A nanobody against a Bacillaceae IrrE N-terminal-like domain-containing protein

The starting design is a nanobody that sits against the strands of its target, an IrrE N-terminal-like domain-containing protein from Bacillaceae, and reaches the neighbouring loops and a short helix. Nothing here was made or measured: all structures and binding effects are computed.

Target sequence: MIPDTVNVGGIDYKTQKVKDLMSDMDLYGQVTYHNNKIVIDDSMDEQRKEVVFVHELFHAILFEAGYDEHDEEMVRRVSNVLYQVLKDNEFNFNGEG

Starting nanobody sequence: QVQLQESGGGLVQPGGSLRLSCAASGLTHDFYVMSWYRQAPGKERELVATTVSRTGSQQYADSVKGRFTISRDNAKNTVSLQMNSLKPEDTAVYYCNLIVLGPTHGEEYWGQGTQVTVSS

Numbering runs sequentially along each chain and follows no antibody scheme. In the binder's CDR1, F31 rests against target M22 and L27, and V33 against V18. Binder S35 and framework Y37 hydrogen-bond to target Q16, with Y37 also reaching K37. CDR2 follows the target from K17 to L21, largely through hydrogen bonds to its backbone. CDR3 lies along target Q30 to Y33, and its E108 forms a salt bridge with K37.

Mutations always refer to the binder. Each variant is built on, and compared with, the best design so far, called the working design.

1. What do V52N and E107Q do together? Binder V52, in CDR2, rests against target L21, while E107, in CDR3, only grazes T32 and H34. Predicted binding is much weaker, and the starting design is kept. No reliable bound structure emerges, so there are no new contacts to inspect. A polar amide is plausibly a poor partner for leucine, but the charge removed at 107 could also matter.

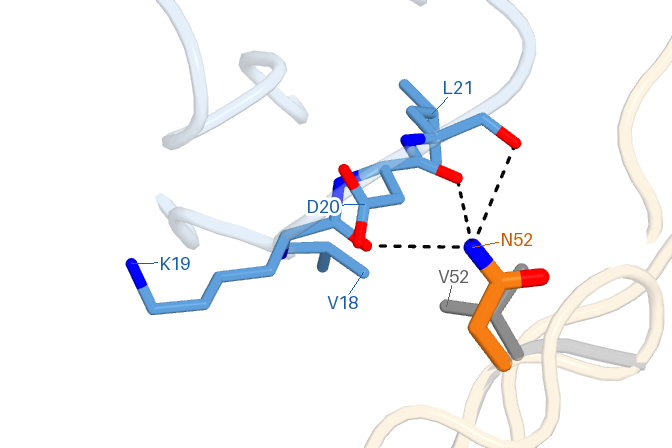
V52N beside target V18, K19, D20 and L21, with the old side chain in gray, the new one in orange and target residues in blue. Throughout, dashed lines are the polar contacts of just the one model drawn; a bond that most other predictions lack is treated as absent in the text.

2. How does S57P fare? The hydroxyl of binder S57, in CDR2, hydrogen-bonds to the backbone of target K19. The mutation is predicted to be severely damaging and is dropped. The model cannot place this binder with confidence. Proline has no hydroxyl and also restricts the backbone, so it may disturb the shape of CDR2 as well as removing the bond.

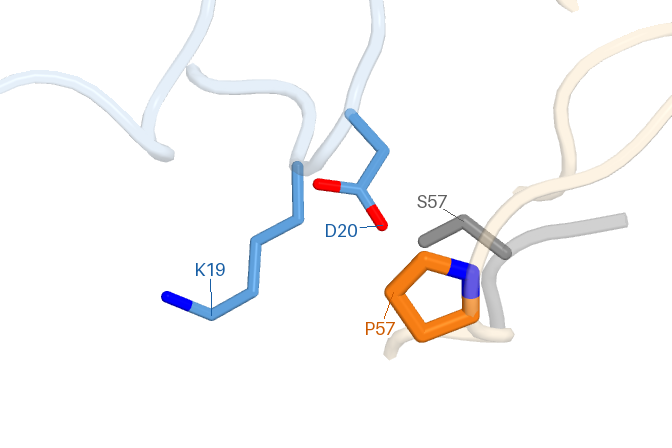
S57P near target K19 and D20.

3. What follows from pairing V52M with Q59W in CDR2? Binder V52 touches target L21, and Q59 lies against V18 while hydrogen-bonding to the backbone of K17 and K19. The modelled interface deteriorates sharply, and neither mutation is kept. The binding position is uncertain. Tryptophan is unlikely to reproduce the bonds of glutamine's amide, and methionine may be too long for position 52, but their effects cannot be separated.

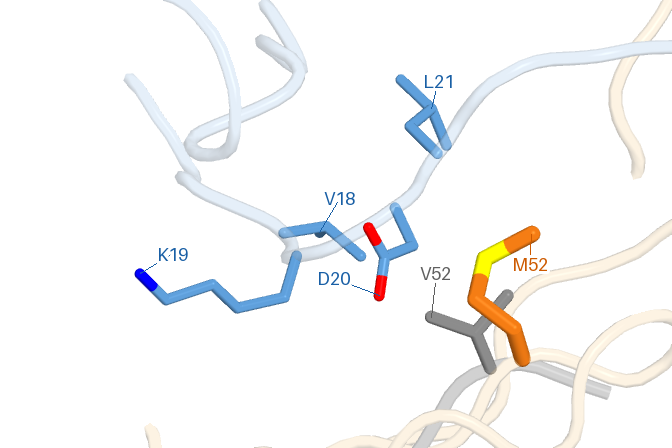
V52M beside target V18, K19, D20 and L21.

4. What is the effect of T50D with N97S? Both sites are at the margin of contact: binder T50, in CDR2, brushes target Q16 and V18, and N97, in CDR3, brushes K37. The pair is predicted to be roughly neutral, so the working design stays as it is. D50 hydrogen-bonds to Q16, while S97 makes no consistent contact. Binder S57 gains a bond to target D20, I99 meets V39 and H105 meets V31, but Q59 loses its bond to the K19 backbone. The gains and losses may simply cancel.

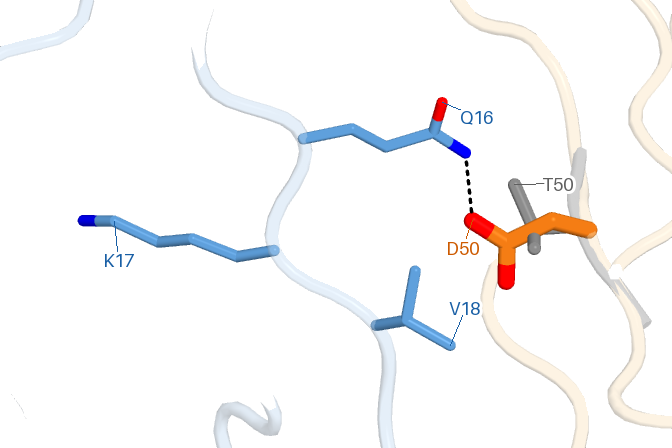
T50D near target Q16, K17 and V18.

5. What happens with G102P? Binder G102, in CDR3, hydrogen-bonds through its backbone to target Q30. Predicted affinity falls, and glycine stays. Proline leans on Q30 but no longer bonds to it. Further along the loop, binder G106 loses its bonds to Q30 and V31, and in CDR1 F31 leaves L27. The rigid ring probably reshapes CDR3, spreading the cost beyond the mutated site.

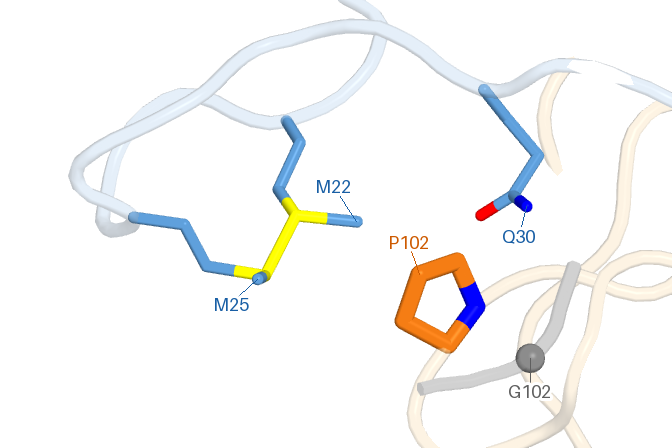
G102P near target M22, M25 and Q30.

6. What does V52F do on its own? It puts an aromatic ring in place of the binder valine that touches target L21. The result is predicted to be strongly deleterious, and valine is retained. No trustworthy complex is found. Since phenylalanine is also hydrophobic, the likely trouble is size or shape. With asparagine and methionine also appearing in unsuccessful variants, this site seems to need a compact, nonpolar side chain.

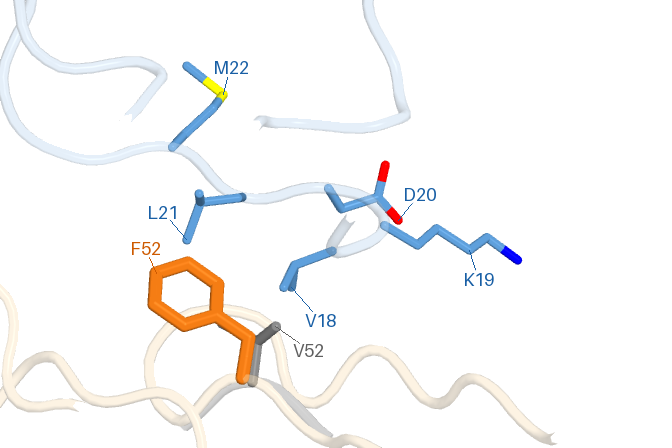
V52F beside target V18, K19, D20, L21 and M22.

7. How do F31R and V33I act together in CDR1? Binder F31 lies against target M22 and L27, and V33 against V18. Predicted binding is stronger, and this variant becomes the working design. R31 rests on M25 and hydrogen-bonds to its backbone, while I33 keeps V18 and extends to L21 and M25. CDR2 shifts too: binder V52 meets D24 and M25, and the R54 backbone bonds to D24, while T55 leaves D20 and S57 loses its bond to K19. Closer engagement of the helix around target M25 may explain the gain, though neither mutation can claim it alone.

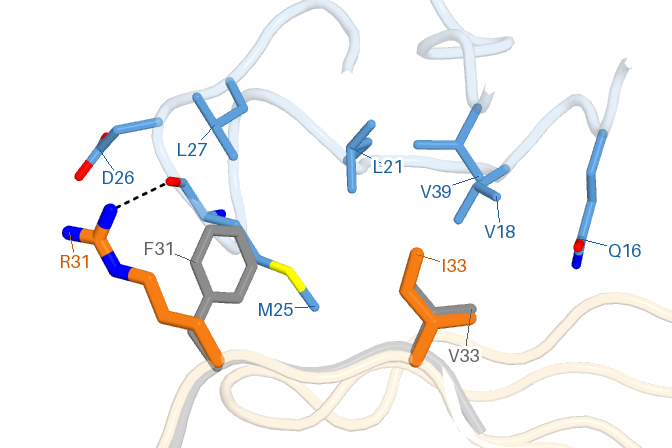
V33I and F31R among target Q16, V18, L21, M25, D26, L27 and V39.

8. How does G102S compare? Binder G102 contacts target Q30 through a backbone hydrogen bond, and serine adds only a small side chain. The modelled interface deteriorates, so the mutation is discarded. The Q30 bond survives, but R31 loses its bond to the M25 backbone, and I33 and V52 both leave M25. Together with the proline result, this suggests that glycine allows a loop shape that other residues struggle to adopt.

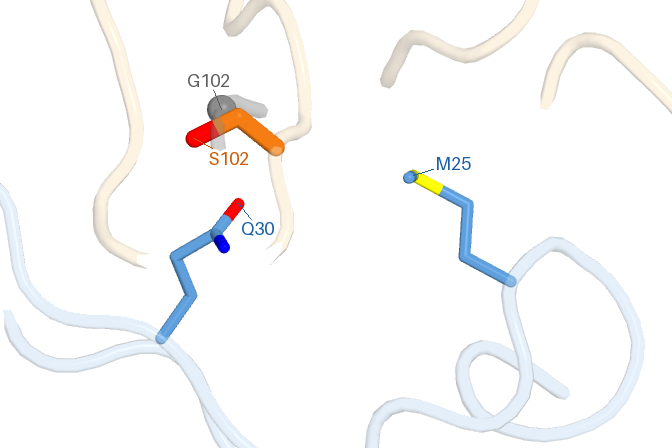
G102S near target M25 and Q30.

9. What comes of combining R31F, L101F and G102L? Binder R31 touches target M25 and bonds to its backbone. In CDR3, L101 lies against M25, L27 and Q30, and G102 bonds to Q30. Predicted affinity falls, and the working design is unchanged. F31 contacts L21, M22 and L27, F101 contacts L21, L27, Q30 and V39, and L102 keeps the backbone bond. Binder V52 and T55 return to L21 and D20, but I33 leaves L21 and M25, and S35 loses Q16. Replacing G102 is a reasonable suspect given its history, although this variant cannot apportion the loss.

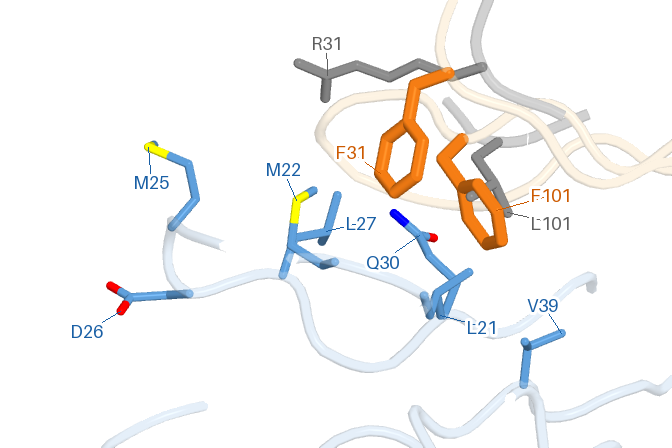
L101F and R31F among target L21, M22, M25, D26, L27, Q30 and V39.

10. Where do R31H and G106A lead? Binder R31 engages target M25, while G106, in CDR3, uses its backbone to bond to Q30 and to the backbone of V31. The combination is predicted to be tolerated, with no clear gain, and is not carried forward. H31 rests on M22 and bonds to the L21 backbone. A106 preserves glycine's bonds and also touches Q30. Binder V52 and T55 regain L21 and D20, while I33 loses M25, and S35 and L47 lose Q16. There appears to be room for a methyl group at 106, though one mutation could be masking the other.

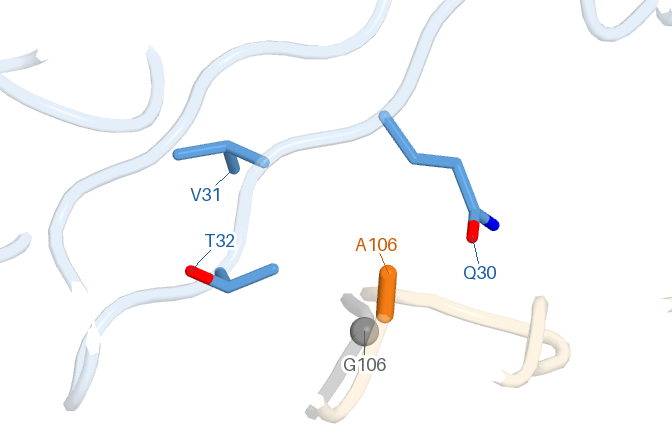
G106A beside target Q30, V31 and T32.

11. What do I33F and V52R bring? Binder I33 sits against target V18, L21 and M25, and V52 now touches D24 and M25. Predicted binding is far weaker, and both mutations are set aside. The model settles on no dependable arrangement. Although arginine could in principle pair with D24, the outcome fits the earlier inference that position 52 has little room. The ring at 33 may add to the crowding.

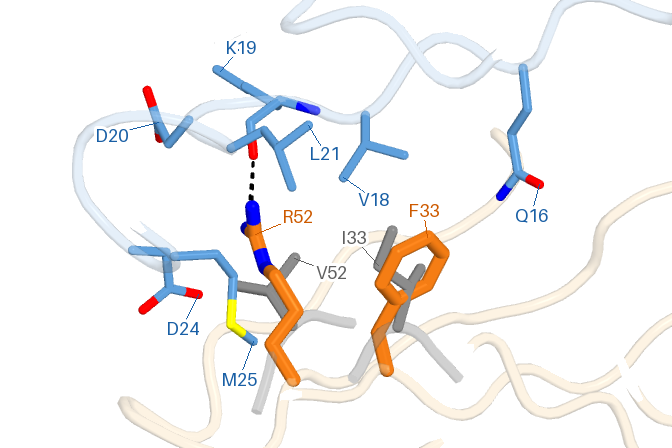
V52R and I33F among target Q16, V18, K19, D20, L21, D24 and M25.

12. What is the outcome of I33L, S57G and G102Y? Binder I33 contacts target V18, L21 and M25, S57 now touches and hydrogen-bonds to D20, and G102 bonds to Q30. The set is predicted to be highly damaging and is not adopted. Its placement on the target is unresolved. Leucine moves the branch point at 33, glycine removes the hydroxyl at 57, and tyrosine brings bulk to an already sensitive site. Any of these could contribute.

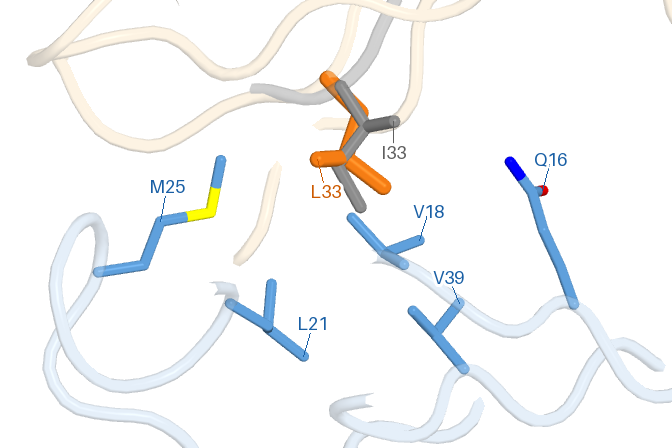
I33L near target Q16, V18, L21, M25 and V39.

13. What does L101F do by itself? Binder L101 lies against target M25, L27 and Q30. The mutation is predicted to be advantageous and joins the working design. F101 keeps those partners and also reaches L21 and V39, while I33 gives up L21 and M25, and V52 gives up M25. The ring probably fills this largely hydrophobic patch between helix and strand more completely than leucine. This suggests that the loss in variant 9 came from the accompanying mutations.

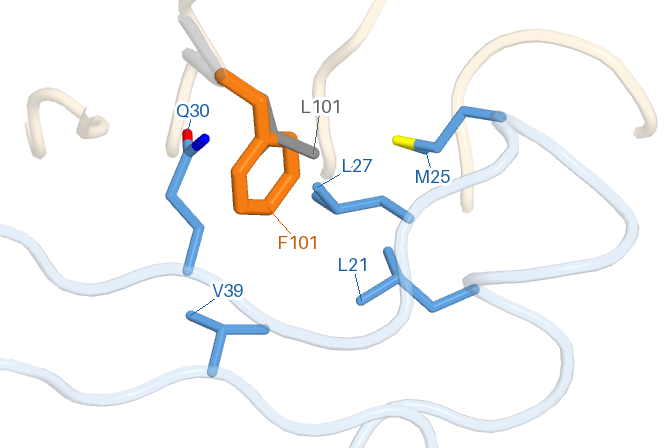
L101F among target L21, M25, L27, Q30 and V39.

14. How does G106L turn out? The backbone of binder G106 bonds to target Q30 and pairs with the backbone of V31. Predicted affinity falls steeply, so glycine remains. L106 touches Q30, V31, T32 and V39, and its backbone bonds to Q30 and T32, but the pairing with V31 is gone. Alanine preserved that pairing, so the larger leucine probably pushes CDR3 out of alignment with the strand, a cost that extra side-chain contact does not repay.

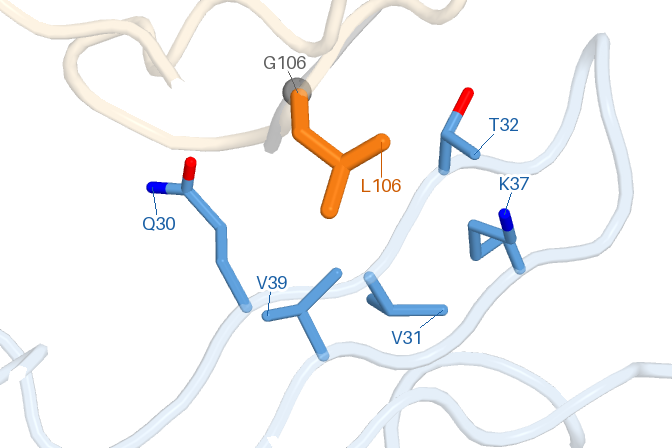
G106L beside target Q30, V31, T32, K37 and V39.

15. What results from R54K, Q58T and E108N? In CDR2, binder R54 touches target D24 and bonds to it through the backbone, while Q58 has no regular partner. In CDR3, E108 lies against N35 and K37 and forms the salt bridge with K37. The modelled interface improves, and all three mutations enter the working design. K54 contacts D24 as arginine did, and the T58 backbone bonds to K19. N108 gives up the salt bridge, rests on T32 and N35, and hydrogen-bonds with N35 through both backbone and side chain. Framework W110 also meets N35. The shorter, neutral side chain may fit this loop better, but the credit belongs to the set.

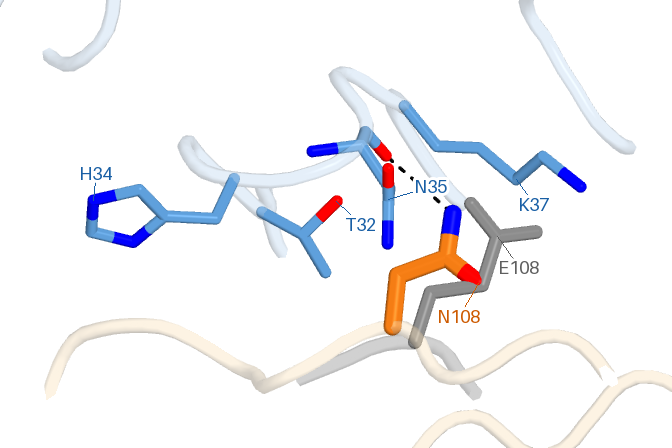
E108N near target T32, H34, N35 and K37.

16. What do G102L and N108E do together? Binder G102 bonds to target Q30, and N108 touches T32 and hydrogen-bonds with N35. The pair is predicted to be deleterious, and the working design stands. L102 keeps the Q30 bond, while E108 restores the K37 salt bridge at the expense of the bonds with N35. Binder L47 and T50 lose their contacts with Q16, and I99 leaves K37. The salt bridge is not enough to offset the losses, but because G102 changes too, this does not establish that asparagine beats glutamate.

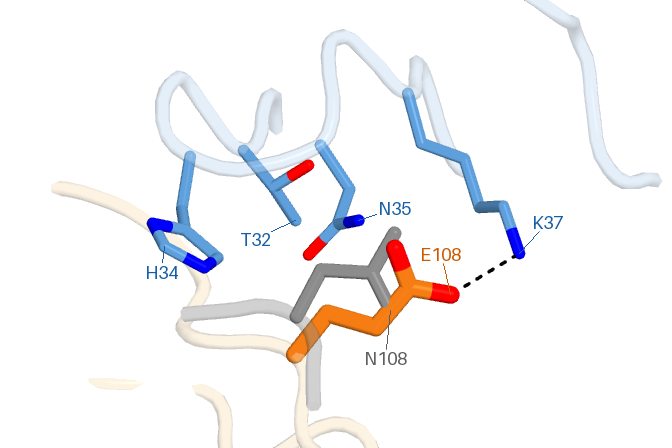
N108E near target T32, H34, N35 and K37.

The best design overall is variant 15, carrying F31R, V33I, R54K, Q58T, L101F and E108N. Its predicted binding is far stronger than that of the starting design, and its interface is modelled with confidence.

Final nanobody sequence: QVQLQESGGGLVQPGGSLRLSCAASGLTHDRYIMSWYRQAPGKERELVATTVSKTGSTQYADSVKGRFTISRDNAKNTVSLQMNSLKPEDTAVYYCNLIVFGPTHGENYWGQGTQVTVSS

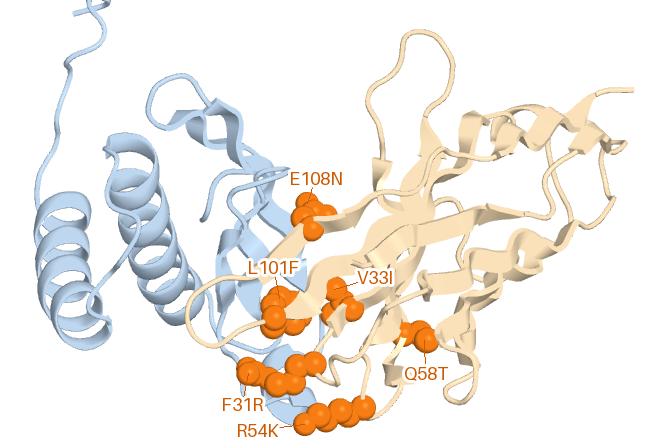
The whole final complex, with the target in pale blue, the binder in pale orange and the side chains that differ from the start as orange spheres.

For this target, the predictions favor an aromatic ring at binder position 101, covering target L21, M25, L27, Q30 and V39. Beside it they favor isoleucine at 33, against V18, and arginine at 31, reaching the M25 backbone, though these are supported only as a pair. Position 52 does best with its compact valine.

Around this core, the favored design relies on hydrogen bonds. Binder S35, Y37 and T50 meet target Q16, K54 and T55 meet D24, and S57 meets D20, while T58 and Q59 follow the stretch from K17 to K19. N108 bonds with N35, and a salt bridge to K37 appears dispensable.

In CDR3, the predictions favor glycine at 102 and glycine, or perhaps alanine, at 106, preserving the backbone bonds to target Q30 and V31. They argue against replacing G102, against bulk at 52 or 106, and against proline at 57.